Researcher: The target is a protein related to the spore protease GPR, from Eubacteriales.

Target sequence: MLQEKKLCFSIESDKPNSAYLLSNEIINMLKDYADINQLVILCIGTDRSTGDCLGPLVGDKLTKNFNLKGVNIYGTLENPVHAKNLDDYIDLIYKRHFDPYILAIDASLGKVENIGKINLYEGPIFPGAGVNKKLSPIGNLSITGIVNMSGFMEYLILQNTRLSLVMKMADVISYSLYLSIKRLSINSSFTLR

Starting minibinder: MTKEERIYYLKHEGKPLAKQFEYLLELYKENAGDPEKQEEYRKKLKKIGKKIKKNKKDVKKFQ

Co-folded model of the target and the binder:
Amino acid sequence: MLQEKKLCFSIESDKPNSAYLLSNEIINMLKDYADINQLVILCIGTDRSTGDCLGPLVGDKLTKNFNLKGVNIYGTLENPVHAKNLDDYIDLIYKRHFDPYILAIDASLGKVENIGKINLYEGPIFPGAGVNKKLSPIGNLSITGIVNMSGFMEYLILQNTRLSLVMKMADVISYSLYLSIKRLSINSSFTLR
Amino acid sequence: MTKEERIYYLKHEGKPLAKQFEYLLELYKENAGDPEKQEEYRKKLKKIGKKIKKNKKDVKKFQ
Repeated sequence: MLQEKKLCFSIESDKPNSAYLLSNEIINMLKDYADINQLVILCIGTDRSTGDCLGPLVGDKLTKNFNLKGVNIYGTLENPVHAKNLDDYIDLIYKRHFDPYILAIDASLGKVENIGKINLYEGPIFPGAGVNKKLSPIGNLSITGIVNMSGFMEYLILQNTRLSLVMKMADVISYSLYLSIKRLSINSSFTLR
Repeated sequence: MTKEERIYYLKHEGKPLAKQFEYLLELYKENAGDPEKQEEYRKKLKKIGKKIKKNKKDVKKFQ
């Protein structure tokens, strides 16, 4: 796979119907590139700070709130995928799933005016806000939520990230993924596992 | 994305493909008594092999 990261869609998490609008763009990306049975959702982060829990919150909502069957979801609050185990999970994914199509989700830092935006990219996420710069890039498709500003002393910024913002983003992302998967399953011969 | 970042990404793309190829090869060998399973794994090996070949060409192109 030779992919350059390309911003496909950006939306404010507090915009009305944001989950539905995001789901339309996710569907457009998935219908051309993936069999739904190959879809793997990889939620990156931990519950150790509010600035790093977006991924695990999405994974938790998908598994507990929406009970999506046949979709392979990695990364939850109880079983997080983070810097120390990311490569082990990548190995596990490629061992368990033939030719997987990976949708990766992670929190991001950005410019102040972009806080609260959810971005959809064609291409990988480069995980690891913080100290570890050599984490494996991962994903055919990626979603980031900008949870706080980037800059000096980013570890302190992550600790001071507002949970209410992260929860809102997690709601939008998880519901948009639910809508995308459900709509793809209804309108096609795709089979959820 | 810089040239260095592109090369880094391509190498990290190729590593999981190689591991999947090795895993599929082991499954092929383990199922020597099951022609239907062997044919299934042979098709999967061919698909992943094509992706590995493309990845190697792309690595050379950007070096």

Modeller: The structures and binding effects discussed here are all computed estimates, untested by experiment.

Researcher: How does L24→R + K44→Y alter the way the binder recognises the target?

Modeller: Predicted recognition worsens. In the starting design, L24 on the binder's first helix and K44 on its second both rest against F98, in a target loop. The variant has no reliable pose, so its contacts are unknown. Putting a charge and a bulky ring beside F98 may disturb that packing. The start remains the working design.

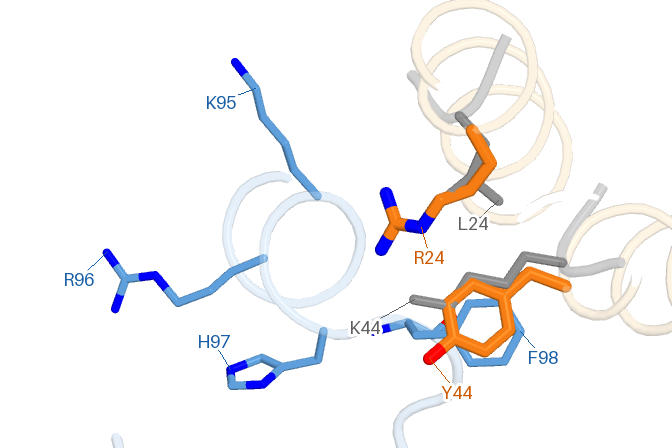
L24→R + K44→Y near target K95, H97 and F98, with old side chains in gray, new ones in orange and target residues in blue. Each close-up shows one of several predicted models, with close polar atoms joined by dashes; only those that persist from model to model count as bonds in the text.

Researcher: Hypothetically, would E13→L + P16→S make this binder worse at binding the target or better?

Modeller: Far better, by prediction. Both lie in the first helix. E13 grazes target L2, whereas L13 grazes target Y94. P16 packs against target I90 and Y94, and S16 keeps only Y94. Binder Y8 also gains packing against target K134. These small shifts hardly explain the gain. Proline lacks the backbone NH that a helix needs, so removing it may help, but neither mutation is tested alone. This becomes the working design.

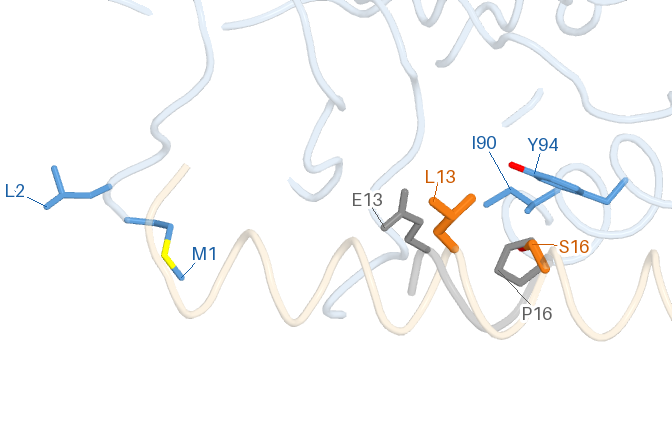
E13→L + P16→S with target M1, L2, I90 and Y94.

Researcher: Any binding penalty from H12→Y + K51→N?

Modeller: Yes, a large predicted penalty. Binder H12 hydrogen-bonds to target S136 and lies against S136 and P137, while K51, on the second helix, forms a salt bridge with target D99. The variant cannot be placed with confidence. Tyrosine may be too long for histidine's bond, and neutral asparagine cannot make a salt bridge. Both mutations are dropped.

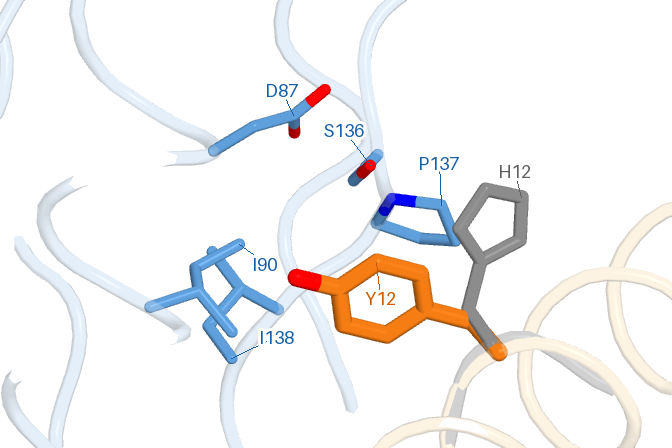
H12→Y near target S136 and P137, with the variant laid onto the earlier pose.

Researcher: Does E5→V + Y9→E weaken or strengthen binding to the target?

Modeller: It weakens predicted binding sharply. Early in the first helix, E5 leans on target F126, and Y9 covers target P124 and P137. No dependable pose emerges for the variant. Prolines offer a good surface for an aromatic ring and little for a carboxylate, so Y9→E is a plausible cause, though valine may contribute. The working design stays.

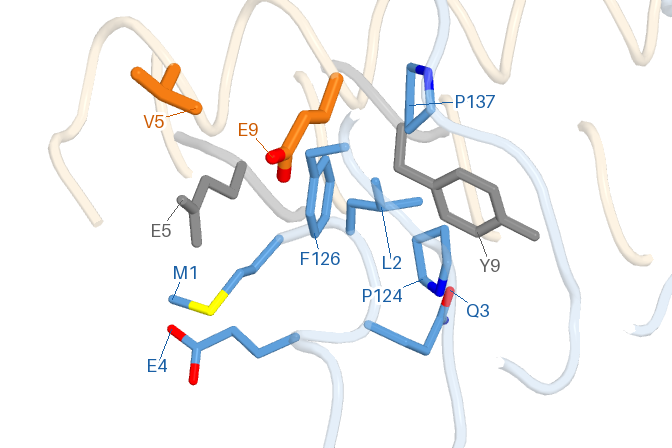
E5→V + Y9→E with target P124, F126 and P137.

Researcher: What does E5→S + Q20→L do to recognition?

Modeller: Predicted recognition becomes much worse, and the pose is uncertain. In the working design, Q20 hydrogen-bonds to the backbone of target Y94, H97 and D99 and packs against F98. Leucine's side chain cannot make those bonds, and serine offers target F126 less surface than E5 does. Either could matter, and neither is kept.

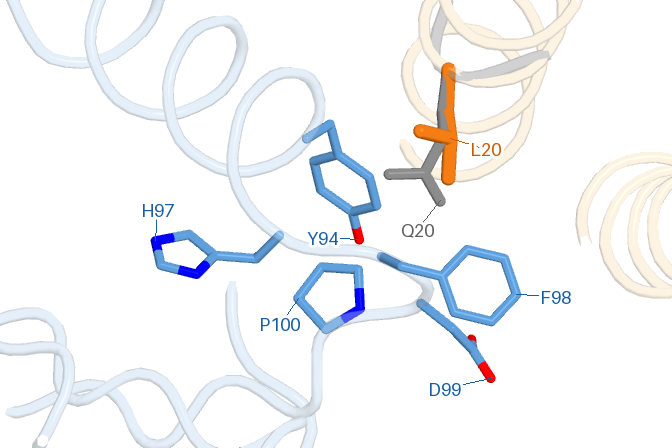
Q20→L near target Y94, H97, F98 and D99, with the variant superimposed on the earlier pose.

Researcher: Would Y23→W + F62→Y make binding worse or better?

Modeller: Better, as modelled. Binder Y23 packs only against K95 on a target helix, whereas W23 spreads across D91, Y94 and K95. Position 62, near the binder's end, has no lasting target contact with either residue. The broader indole ring is the likelier explanation, although the pairing prevents proof. Both mutations enter the working design.

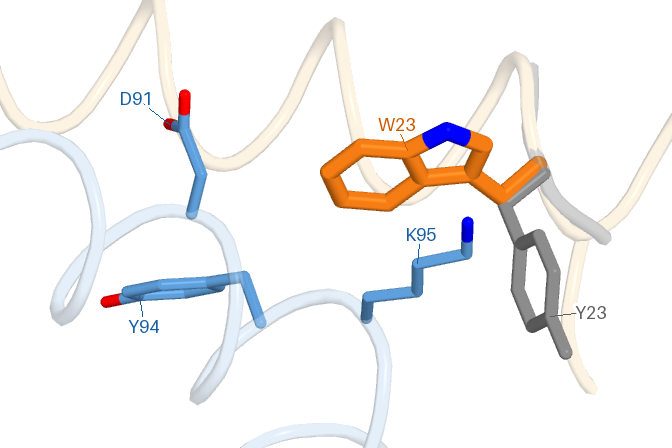
Y23→W with target D91, Y94 and K95.

Researcher: Is there a binding penalty from E5→I + Y9→F?

Modeller: Yes, a heavy one is predicted, with no trustworthy pose. Phenylalanine keeps the ring that Y9 sets against target P124 and P137, and no hydrogen bond is seen for Y9's hydroxyl, so the contacts don't explain this. Isoleucine, like valine, branches near the backbone and might sit poorly in the helix beside target F126. The working design is unchanged.

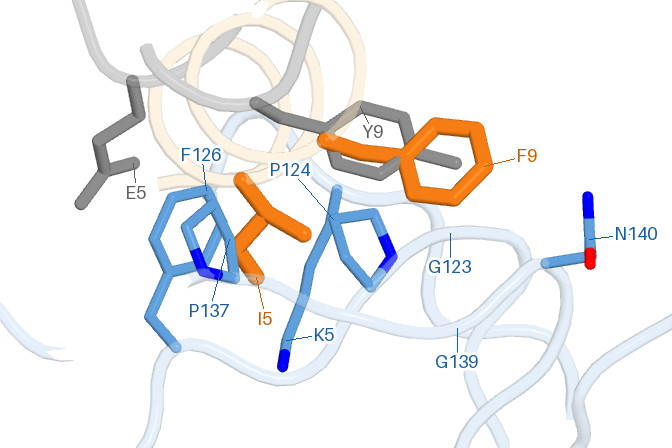
E5→I + Y9→F near target P124, F126 and P137, shown in the earlier design's pose.

Researcher: Does K19→Y + Q20→L weaken or strengthen binding?

Modeller: It greatly weakens predicted binding and leaves the placement unresolved. Binder K19 forms a salt bridge with target D91, which tyrosine cannot reproduce, and leucine again removes the amide that bonds to the target backbone. Both variants containing Q20→L fare badly, which suggests that the amide matters, though each has another mutation. This pair is discarded.

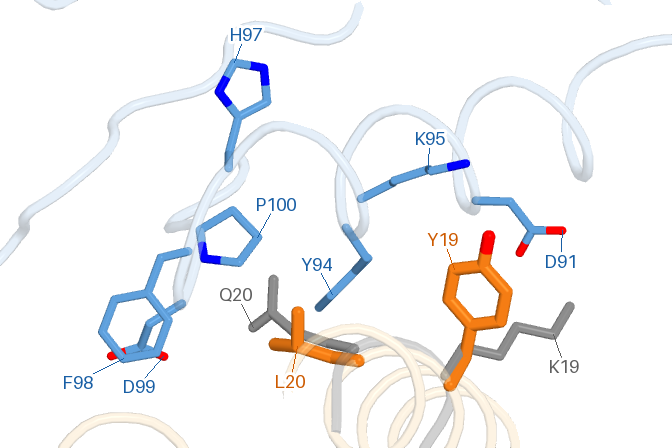
K19→Y + Q20→L near target D91, Y94, H97 and D99, overlaid on the earlier pose.

Researcher: How does L24→E + K51→R alter recognition?

Modeller: It worsens greatly in the prediction. R51 keeps the salt bridge to target D99 and adds packing and a backbone hydrogen bond with F98. But E24 loses leucine's contact with F98. Binder Q20 also stops packing against target Y94 and F98, and its backbone bond moves from D99 to F98. Losing nonpolar cover around F98 may outweigh arginine's additions. Neither mutation carries forward.

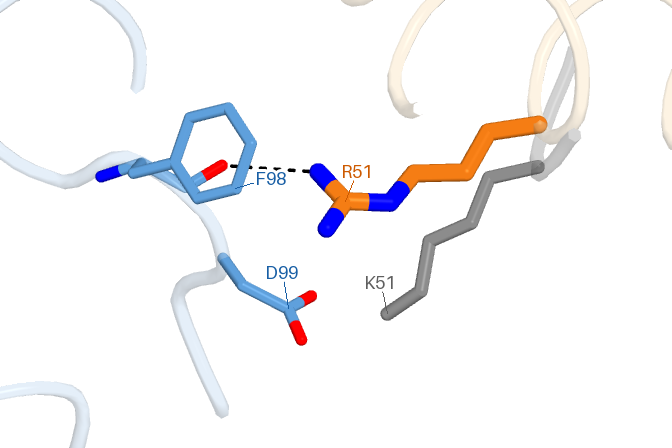
K51→R with target F98 and D99.

Researcher: Hypothetically, would H12→Y + W23→Y leave the binder worse or better at binding?

Modeller: Far worse, by prediction. Y12 still packs against target S136 and P137 but lacks the hydrogen bond to S136. Y23 touches only target K95, giving up D91 and Y94. Elsewhere, binder Y8 gains target F126 while binder I48 loses target D99. The missing bond and the smaller ring at 23 probably both cost something, so H12 and W23 stay.

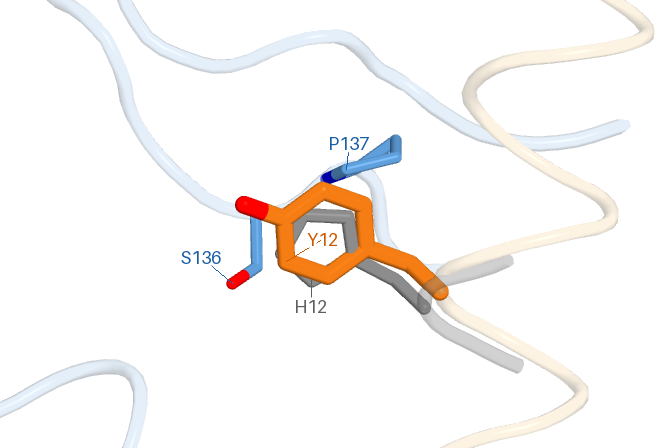
H12→Y with target S136 and P137.

Researcher: Any penalty from K19→T + K51→G?

Modeller: Yes, a severe one is expected, and no pose is convincing. These binder lysines pair with target D91 and D99, respectively, and neither replacement has their charge or reach. Glycine may also loosen the second helix. The result suggests that charge pairing matters, without showing which bridge matters more. Both lysines are retained.

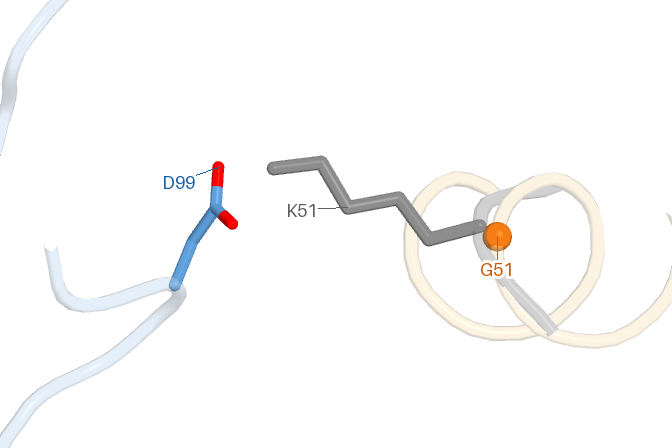
K51→G near target D99, with the variant placed in the earlier pose.

Researcher: Does E5→M + K54→E weaken or strengthen binding?

Modeller: It strengthens predicted binding. M5 packs against target F126, as E5 does, but flexible, nonpolar methionine may suit an aromatic face better. The poor variants with valine, serine or isoleucine here could reflect their shorter reach, or their partner mutations. Position 54, on the second helix, makes no stable target contact before or after, though an indirect effect is possible. Both mutations join the working design.

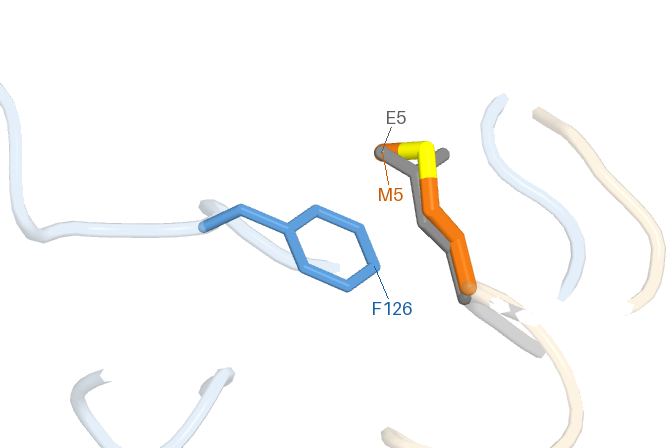
E5→M with target F126.

Researcher: How does K51→E + Y62→T affect recognition?

Modeller: Predicted recognition falls steeply, with no credible pose. Glutamate puts a negative charge where K51 pairs with target D99, so repulsion is a reasonable inference. Binder Y62 has no persistent target contact to lose, although threonine could affect the helix. The working design stands.

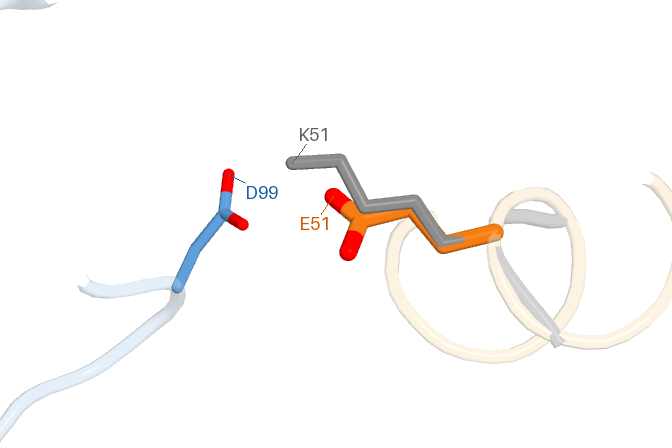
K51→E near target D99, modelled onto the earlier pose.

Researcher: Would R6→K + Y8→W make this a worse binder or a better one?

Modeller: Worse, as modelled. Binder position 6 only brushes target E4 with either residue. W8 keeps Y8's packing against target F126, K134 and P137 and adds L135. The contacts don't account for the decline, but they show that touching more of the target need not improve a prediction. Neither mutation is adopted.

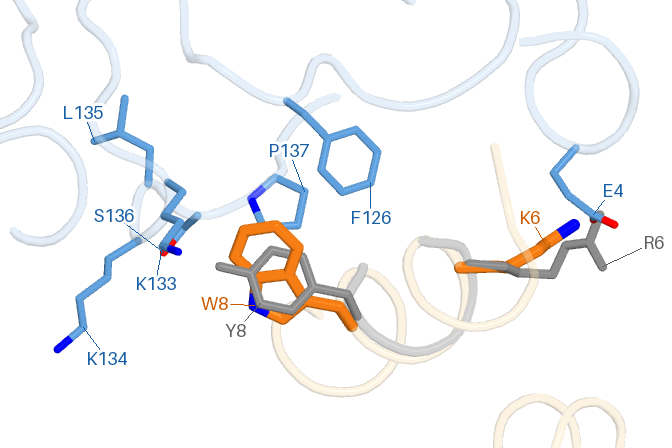
R6→K + Y8→W with target E4, F126, K134, L135 and P137.

Researcher: Does H12→A + D58→L carry a binding penalty?

Modeller: Yes, a large one in the prediction, and the binder's position becomes uncertain. Alanine can neither hydrogen-bond to target S136 through its side chain nor cover P137 as histidine does. Binder D58 has no regular target contact. With both larger and smaller replacements faring badly, H12 seems to supply a particular fit and bond, though it never changes alone. The pair is set aside.

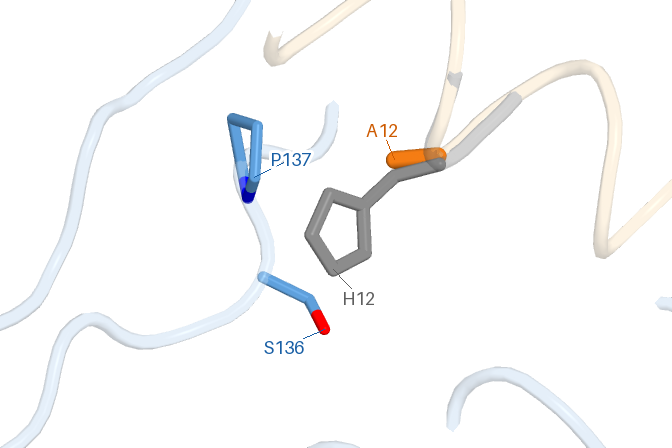
H12→A near target S136 and P137, laid onto the earlier pose.

Researcher: Does Y8→E + W23→Y weaken or strengthen binding?

Modeller: It weakens modelled binding markedly. E8 retains only target P137, losing Y8's packing against F126 and K134, and it forms no salt bridge with that lysine. Y23 again touches only target K95. Both changes shrink the aromatic surface at the interface, which probably explains the result. The working design keeps Y8 and W23.

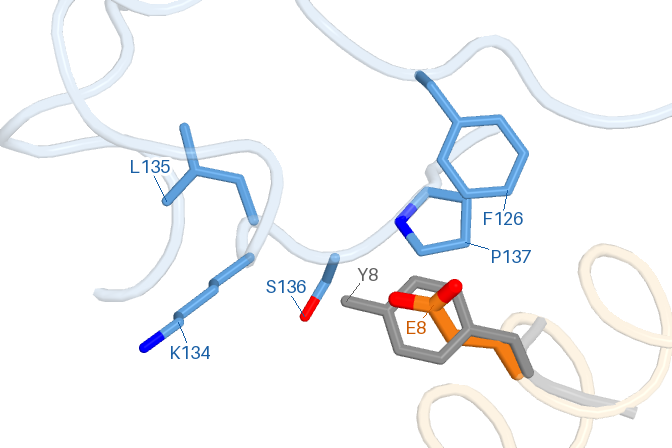
Y8→E with target F126, K134 and P137.

Researcher: How does L24→I + N55→V alter recognition?

Modeller: Predicted recognition is far worse, and no pose can be relied on. Binder L24 rests against target F98, while N55 has no consistent target contact. Isoleucine keeps the nonpolar character but changes the shape, and both replacements favor helices less than leucine does. Fit or folding could be responsible; the contacts cannot settle it. Neither is kept.

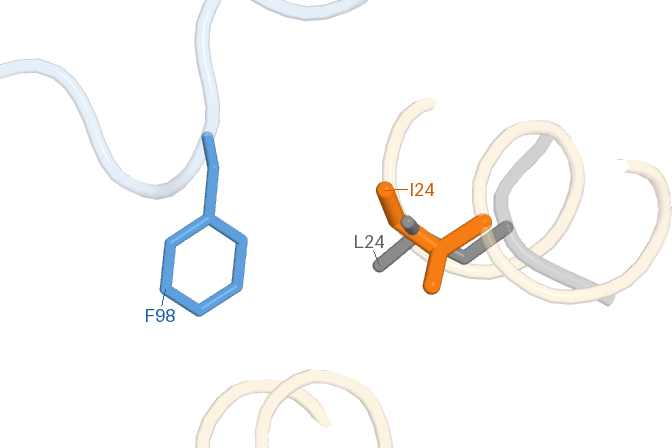
L24→I with target F98.

Researcher: Which design is best overall?

Modeller: The one carrying E5→M + E13→L + P16→S + Y23→W + K54→E + F62→Y. It is predicted to bind far better than the start, with a confidently modelled interface.

Final sequence: MTKEMRIYYLKHLGKSLAKQFEWLLELYKENAGDPEKQEEYRKKLKKIGKKIKENKKDVKKYQ

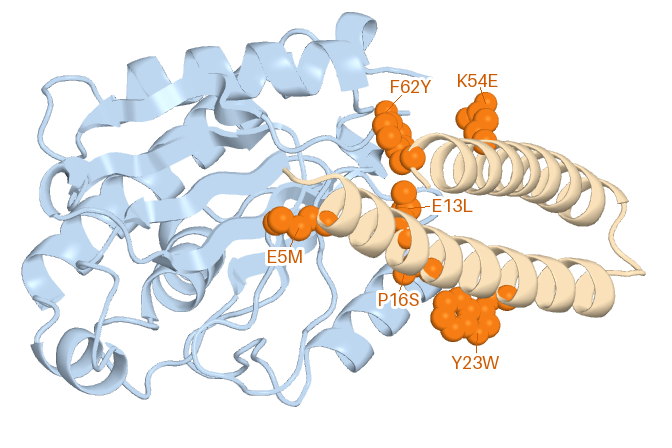
The final complex, with the target pale blue, the binder pale orange and side chains that differ from the start as orange spheres.

Researcher: What does this target want from a binder?

Modeller: The predictions favor nonpolar and aromatic side chains over the target's P124, F126 and P137, supplied by binder M1, M5, Y8 and Y9, with H12 hydrogen-bonding to target S136. Along the target helix, they favor serine over proline at binder 16, beside Y94, and a broad ring at 23 across D91, Y94 and K95.

At the neighboring target loop, they favor Q20's amide bonding to the backbone, with binder L24, K44, K47 and I48 gathered around F98. Positive charges meet the target's aspartates: K19 pairs with D91, and K47 and K51 with D99.

The predictions argue against acids at binder 8, 9, 24 or 51, against giving up those salt bridges or the hydrogen bonds of H12 and Q20, and against assuming that a similar or larger side chain is safe. Because the mutations come in pairs, each single-position preference remains an inference.